Mutating a nanobody against a bacterial acyl carrier protein

The nanobody covers an acidic patch of a bacterial acyl carrier protein, where loops and neighboring helices present carboxylates alongside hydrophobic side chains and exposed backbone. Every structure and effect described here is a prediction, with no binding measurements behind it.

Target sequence: MNRDQIRSKIAELLGDITDNDDLALTDETTADDVDGWDSVNHVKLIVALESALKIRFDSDEITAPDNVGALVDLIAEKLPSA

Starting nanobody: QVQLVESGGGLVQAGGSLRLSCAASGITLSDNALAWYRQDPGKQRALVARIEKAGTLYYDDSVKGRFTISRDNAKNTVHLQMNSLKPEDTAVYYCNAHASIISPHYWGQGTQVTVSS

Predicted starting complex, target first:
Amino acid sequence: MNRDQIRSKIAELLGDITDNDDLALTDETTADDVDGWDSVNHVKLIVALESALKIRFDSDEITAPDNVGALVDLIAEKLPSA
Amino acid sequence: QVQLVESGGGLVQAGGSLRLSCAASGITLSDNALAWYRQDPGKQRALVARIEKAGTLYYDDSVKGRFTISRDNAKNTVHLQMNSLKPEDTAVYYCNAHASIISPHYWGQGTQVTVSS
Repeated sequence: MNRDQIRSKIAELLGDITDNDDLALTDETTADDVDGWDSVNHVKLIVALESALKIRFDSDEITAPDNVGALVDLIAEKLPSA
Repeated sequence: QVQLVESGGGLVQAGGSLRLSCAASGITLSDNALAWYRQDPGKQRALVARIEKAGTLYYDDSVKGRFTISRDNAKNTVHLQMNSLKPEDTAVYYCNAHASIISPHYWGQGTQVTVSS
């Protein structure tokens, strides 16, 4: 998966969690930009990503990213190259 | 109380330089991602530059090579060095801090930058 595909997966799962069908995310997006993206729903997003992509986040990684772009990069590090 | 205070704005001729500063109290800037935003009349604030907690830099394409964001952890400040200024850089510039992807953003009151031809 490339960075655009990873960002689209985040938007899909977060949209489902926050009940928003057409989230548009950029690398600069944070929870402040998305209604319903609070700490509880962030944990739900992390669990959904782990399940959908077959990856695992360490506890310190859950809050380490500053924005969507940093989260995309963290996911890319955990995914195998094609 | 968290407070961000911008300074260093003003009127400058095209091709000139300004250095914006943002002093923080009530938070430790080394624990935050820091950014400068600009706001044009009637528009939403737009990201100009950011420095992440780990040091990764982002610049909007319109300012790459001309602007430099930096932080001074000892003084608890963040700066925007603005070189080769153009009239289109005219805007109110805001300092911004946040601790993580899910943390609230803190904003300053803004400083006006006006670039004349």

Numbering is sequential along each chain, not an antibody scheme. At the start, the binder's CDR2 faces target Glu28, Asp66 and Asn67, while CDR3 lies across Thr30 to Asp32, Trp37, His42 and the loop around Pro65. Mutations are always in the binder, and each mutant is compared with the parent sequence, meaning the best design so far.

Mutant 1. E52R/H98L/S103G. Glu52 hydrogen-bonds to target Asn67 but sits near the like-charged Asp66, His98 rests on Thr30 and Asp66, and Ser103 has no steady contact. The combination is a predicted gain for binding and becomes the parent sequence. Arg52 packs against Asp66 and Ala70 and forms a salt bridge with Asp73, while Leu98 keeps the Thr30 contact and Gly103 stays clear. Binder Lys53 loses its salt bridge to Asp66, and binder Arg50 gains a hydrogen bond to the Glu28 backbone. Replacing repulsion with attraction plausibly helps, though this mutant cannot apportion the credit.

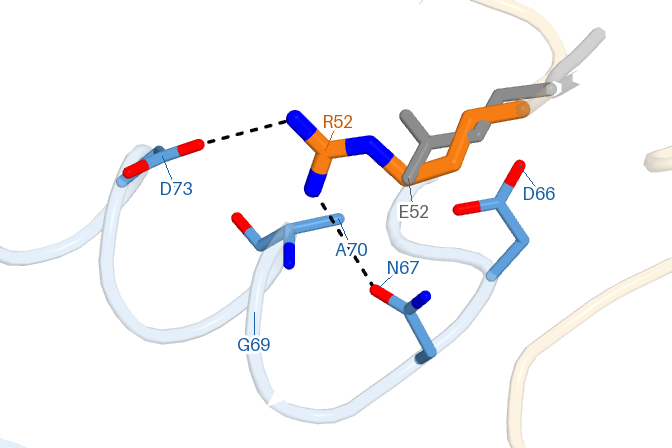
E52R near target Asp66, Ala70 and Asp73, with the old side chain gray, the new one orange and target residues blue. Dashes in these pictures mark polar contacts in a single prediction; the discussion ignores those that don't recur across predictions.

Mutant 2. H105V replaces a CDR3 histidine lying against target Asp32. Binding drops sharply, per the model, and no reliable pose emerges. Valine is probably too short and nonpolar for this acidic spot.

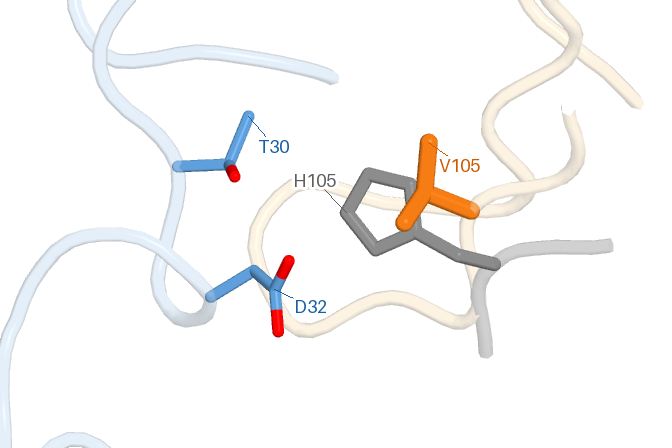
H105V with target Thr30 and Asp32.

Mutant 3. R52Y/Y58W/H105R alters the arginine paired with target Asp73, the tyrosine on Glu28 and the histidine on Asp32. The predicted complex appears far less stable than the parent's, with no dependable placement. Tyrosine cannot keep the salt bridge, but any of the three mutations could be responsible.

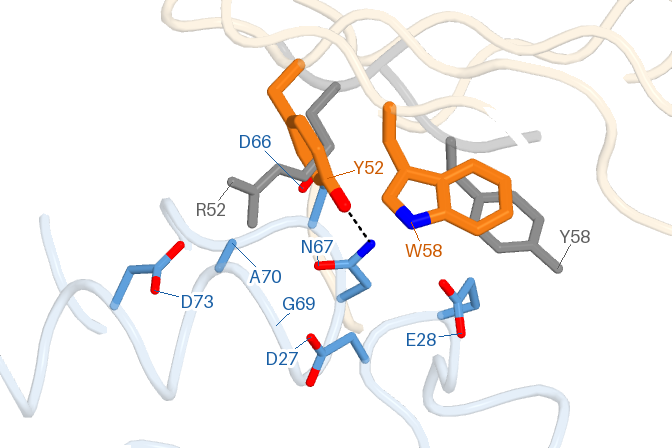
R52Y and Y58W with target Glu28, Asp66 and Asp73.

Mutant 4. With Y58K, the ring resting on target Glu28 becomes a lysine. The binder ends up with much worse predicted binding and cannot be docked convincingly. A positive charge near glutamate sounds attractive, but the broad aromatic face may matter more here.

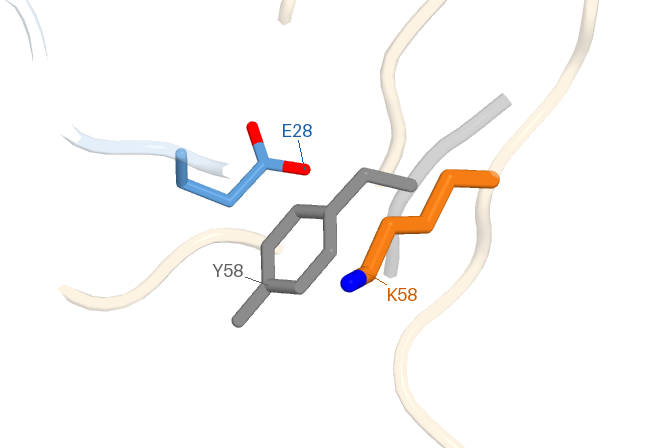
Y58K beside target Glu28.

Mutant 5. A33V/R50W/Y58D changes Ala33, which touches target Asp66, along with Arg50 and Tyr58, which both engage Glu28. The modelled hold is far looser, and the pose is uncertain. Added bulk and a carboxylate next to Glu28 are both suspects.

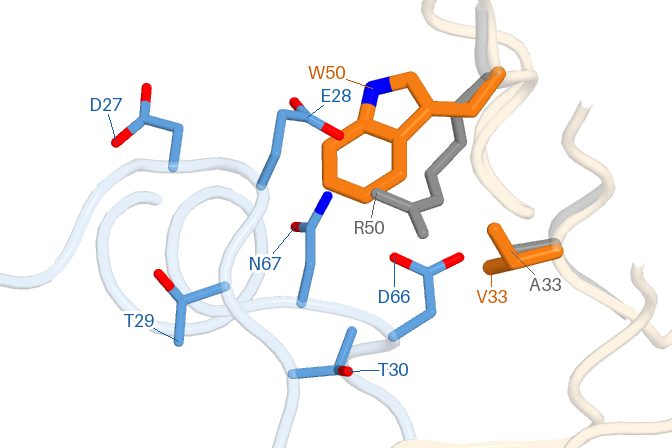
R50W and A33V laid onto the earlier design's pose, near target Glu28 and Asp66.

Mutant 6. I102T changes an isoleucine that contacts target Ala31, Ser39 and His42. It is predicted to be roughly binding-neutral, so the parent stays. Thr102 keeps those partners and adds Asp38, while binder Ile101 now reaches His42. This partly polar site seems to accept either beta-branched residue.

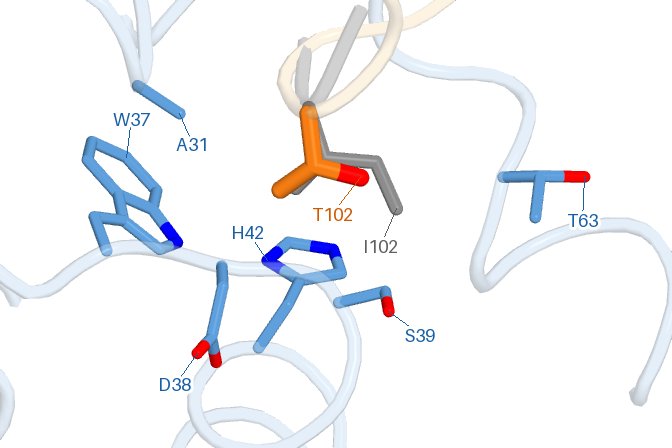
I102T with target Ala31, Asp38, Ser39 and His42.

Mutant 7. T56V swaps a hydroxyl for a methyl at a CDR2 position with no steady target contact. Binding rises substantially, per the model, and this becomes the parent sequence. Val56 makes no steady contact either, so the interface offers no explanation. An effect on the loop's shape is only a guess.

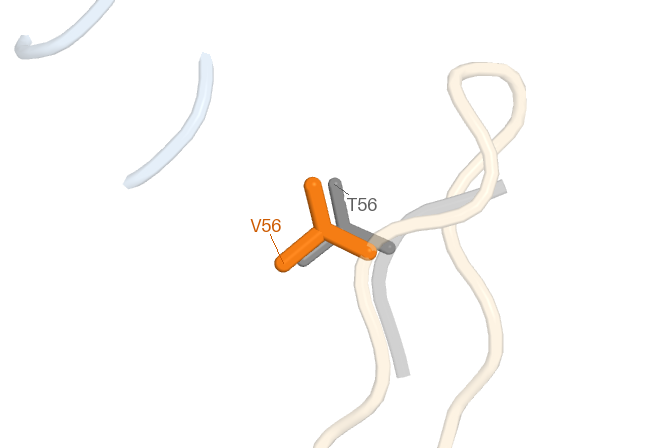
T56V, with no target residue close enough to draw.

Mutant 8. S100L enlarges the small CDR3 residue that sits against target Thr63. The computed complex looks much less stable than the parent's, and its geometry is unresolved. There may be no room for leucine beside this target loop.

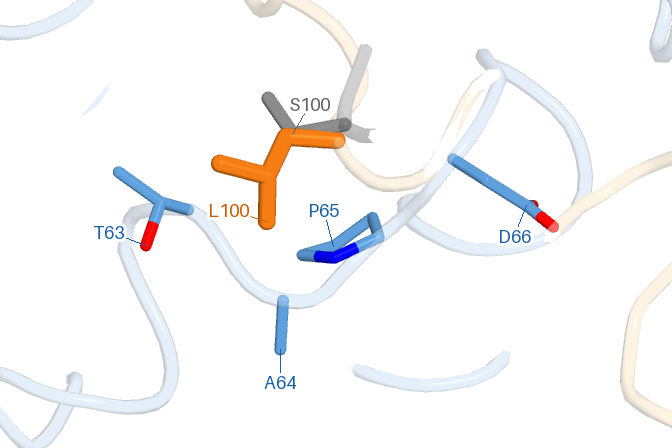
S100L alongside target Thr63 to Asp66.

Mutant 9. R52S/I101L/I102V. Arg52 spans target Asp66 to Asp73, and Ile102 covers Ala31, Ser39 and His42. Ile101 makes backbone hydrogen bonds with Ala31 and Pro65 and nestles against Trp37, Asp66, Asn67 and Val68. The binder is predicted to end up binding worse. Ser52 only grazes Asp66, and binder Arg50 loses its Glu28 salt bridge. Leu101 keeps the backbone bonds but trades Val68 for His42 and Pro65, and Val102 trades Ser39 for Trp37. Losing the arginine's reach is a likely cost, although the repacking may contribute.

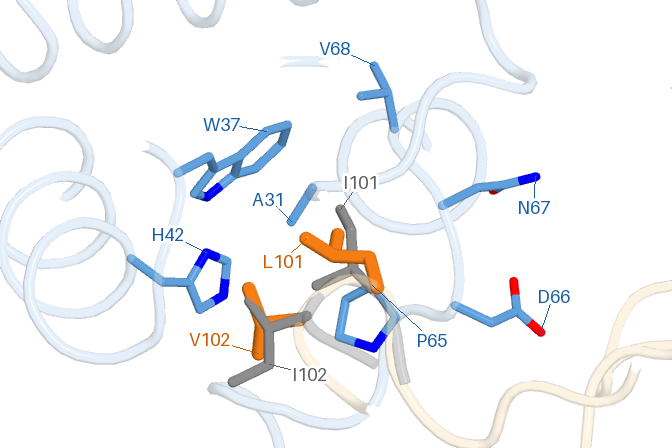
I101L and I102V with target Ala31, Trp37, His42, Pro65 and Val68.

Mutant 10. A33V/R52K/K53Q changes three residues that touch target Asp66; Arg52 also pairs with Asp73, and Lys53 bonds to the Ala64 backbone. The predicted grip is much looser, with no trustworthy pose. Keeping a positive charge at 52 is not enough in this combination, whichever mutation does the damage.

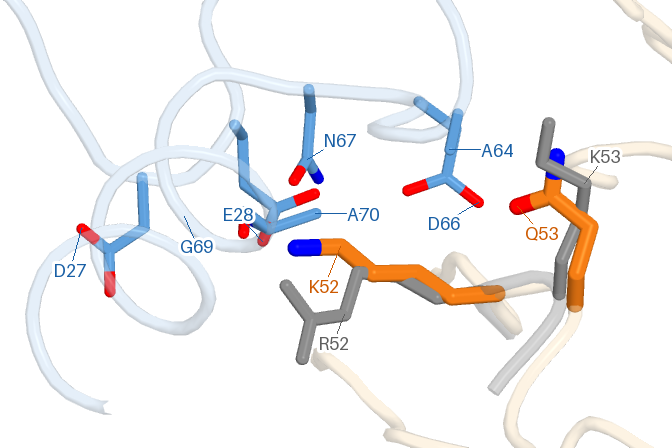
R52K and K53Q laid onto the earlier design's pose, near target Ala64, Asp66 and Ala70.

Mutant 11. L98H restores the original histidine in place of the leucine on target Thr30. This is a predicted loss for binding. His98 touches Thr30 and Asp66 and bonds to the Asp66 backbone, while binder Arg50 loses its bond to the Glu28 backbone. Leucine therefore earns its place on its own, perhaps because burying a polar ring costs more than the new hydrogen bond repays.

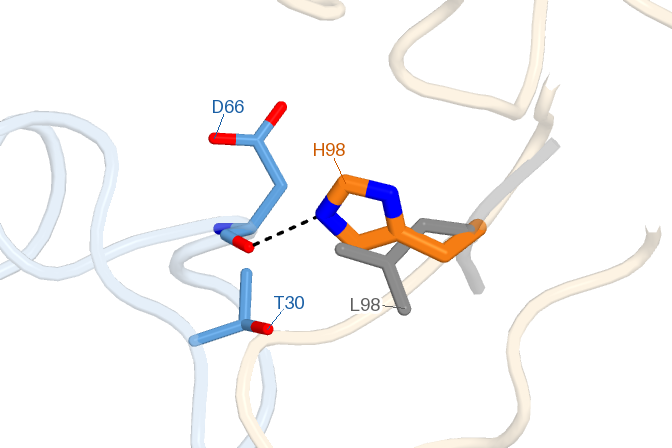
L98H with target Thr30 and Asp66.

Mutant 12. R52L/S100H/I101S replaces the partner of target Asp73, the serine on Thr63 and the isoleucine against Trp37 and Val68. Modelled binding falls steeply, and no clear pose remains. Lost charge, crowding and lost hydrophobic packing could each contribute.

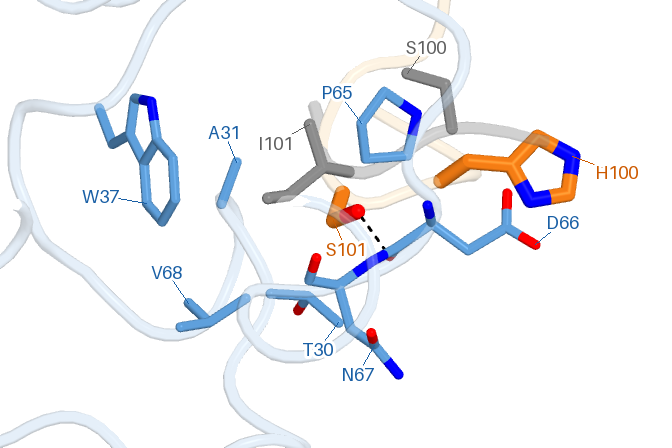
I101S and S100H with target Trp37, Pro65, Asp66 and Val68.

Mutant 13. L98F puts an aromatic ring where leucine meets target Thr30. The complex appears far less stable in the prediction and has no settled arrangement. Since histidine also trails leucine, the site seems to want a nonpolar side chain of moderate size.

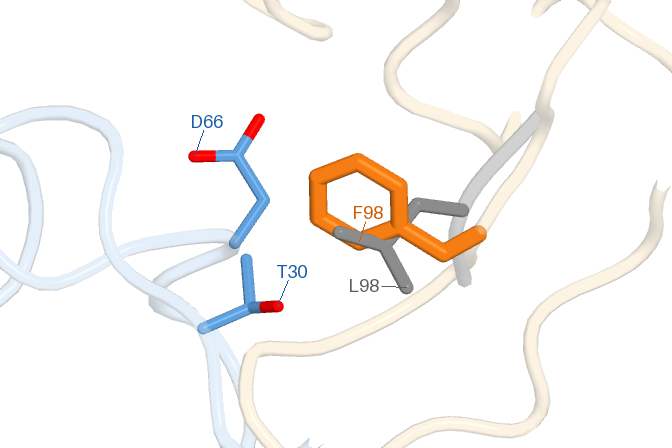
L98F near target Thr30 and Asp66.

Mutant 14. R52K/Y58L/S100T alters the residues facing target Asp73, Glu28 and Thr63, respectively. The binder is expected to bind much worse, and the model cannot place it with confidence. The lysine and threonine look conservative, but their effects cannot be separated from removing the ring at 58.

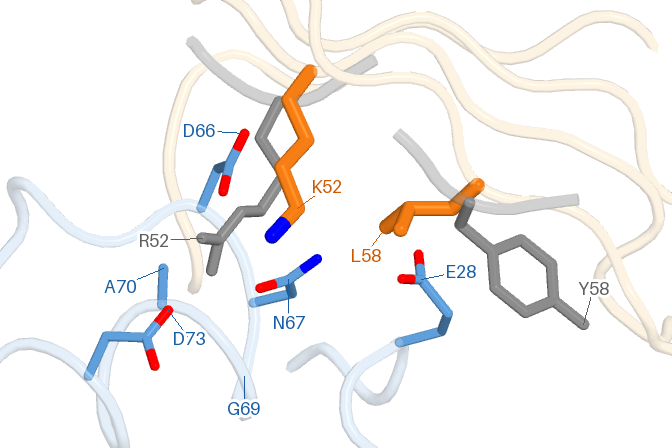
R52K and Y58L with target Glu28, Asp66 and Asp73.

Mutant 15. R50S removes an arginine that forms a salt bridge with target Glu28 and bonds to its backbone. The predicted hold is tighter, and this becomes the parent sequence. Ser50 has no steady target contact, but binder Ser100 gains a hydrogen bond to the Thr63 backbone. That bond also appears in mutants 9 and 11, which fare worse, so it is hardly the whole explanation. Possibly the smaller residue lets the surfaces settle together.

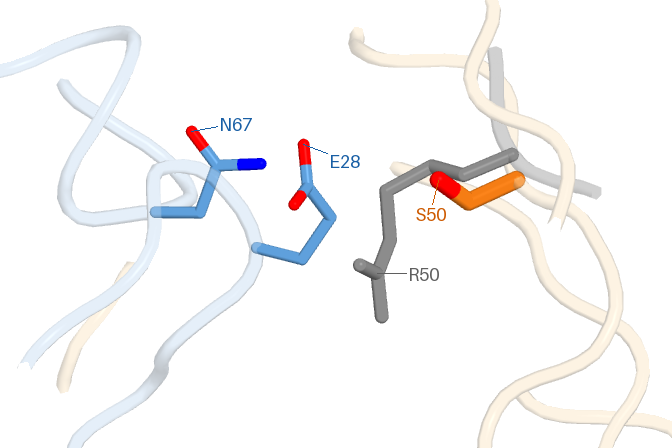
R50S near target Glu28 and Asn67.

Mutant 16. Y58L, now alone, replaces the tyrosine on target Glu28. It is a large predicted loss for binding. Leu58 still touches Glu28, and binder Lys53 gains a bond to the Thr63 backbone, but Arg52 loses Asn67, Gly69 and Ala70. The tyrosine may help position the rest of CDR2.

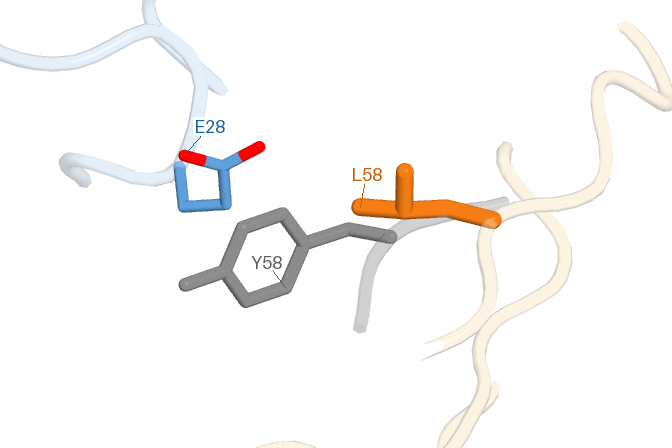
Y58L beside target Glu28.

Mutant 17. R52N changes the arginine that lies along target Asp66, Asn67 and Ala70, bonds to the Gly69 backbone and pairs with Asp73. Binding drops, per the model. Asn52 only brushes Asp66, Asn67 and Ala70, and both polar links are gone, suggesting that arginine's length and charge matter.

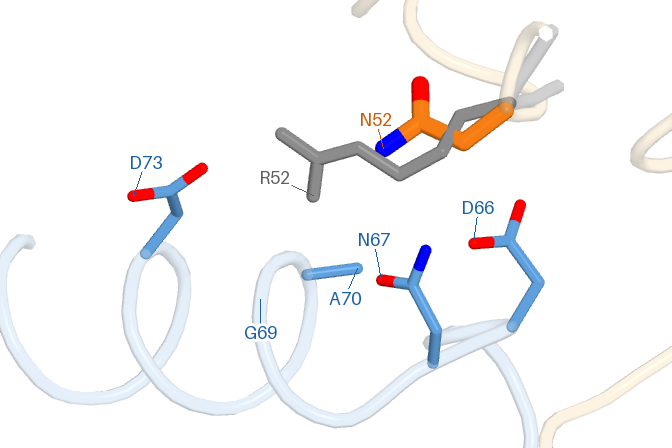
R52N with target Asp66, Asn67, Gly69, Ala70 and Asp73.

Mutant 18. A33P/L98F/S100L alters the contacts with target Asp66, Thr30 and Thr63, respectively. The modelled complex appears far less stable than the parent's, without a credible pose. L98F and S100L each did this alone, so little can be said about the proline.

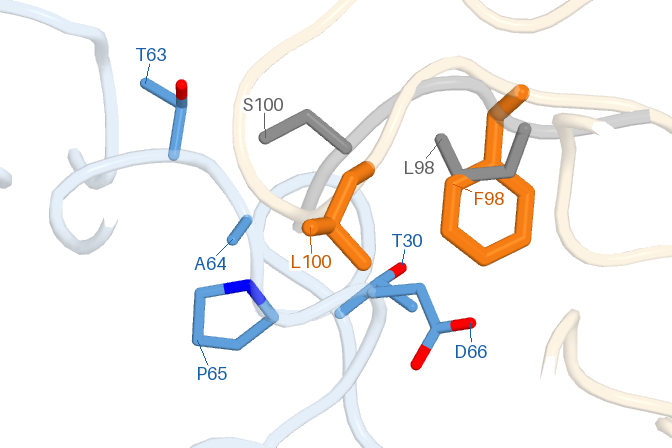
S100L and L98F laid onto the earlier design's pose, near target Thr30, Thr63 and Asp66.

Mutant 19. Y58W/L98I/I101F changes the residues on target Glu28, on Thr30, and against Trp37 and Val68. Predicted binding ends up much worse, with the binder's position left in doubt. These sites may be too closely fitted for larger rings or different branching, though no mutation is isolated.

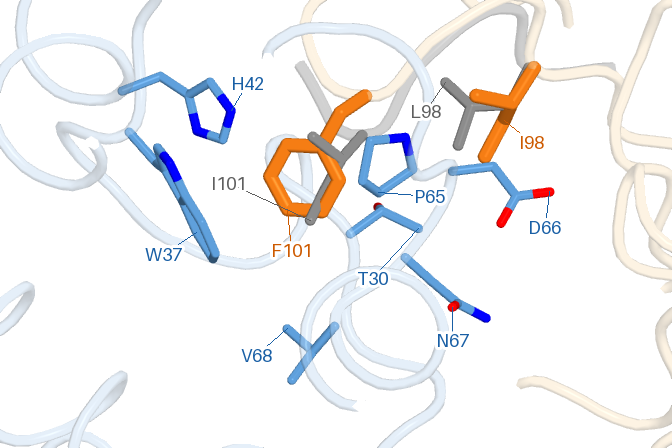
I101F and L98I with target Thr30, Trp37, Pro65 and Val68.

The best design is mutant 15, which carries R50S/E52R/T56V/H98L/S103G. It has a confidently modelled interface and is predicted to bind far better than the starting nanobody.

Final sequence: QVQLVESGGGLVQAGGSLRLSCAASGITLSDNALAWYRQDPGKQRALVASIRKAGVLYYDDSVKGRFTISRDNAKNTVHLQMNSLKPEDTAVYYCNALASIIGPHYWGQGTQVTVSS

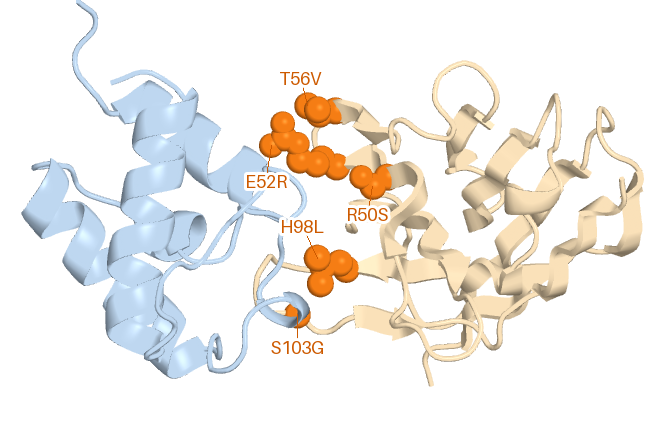
The final complex, with the target pale blue, the binder pale orange and side chains that differ from the start as orange spheres.

For this target, the predictions favor a CDR3 anchored by Ile101, with backbone bonds to target Ala31 and Pro65 and a side chain against Trp37 and Val68. Around it they prefer leucine at 98 on Thr30, a small serine at 100 by Thr63 and histidine at 105 by Thr30 and Asp32. Position 102 accepts isoleucine or threonine.

In CDR2, they favor a long, positive arginine at 52 reaching target Asp73, tyrosine at 58 on Glu28, serine over arginine at 50 and, for unclear reasons, valine at 56. Binder Ala33 and Lys53 flank target Asp66, but neither is tested alone.

The predictions argue against rings at 98, bulk at 100, short side chains at 52, valine at 105 and giving up the tyrosine at 58. Acidic as this surface is, positive charge appears to help only where it fits: it does at 52, but not at 50 or 58.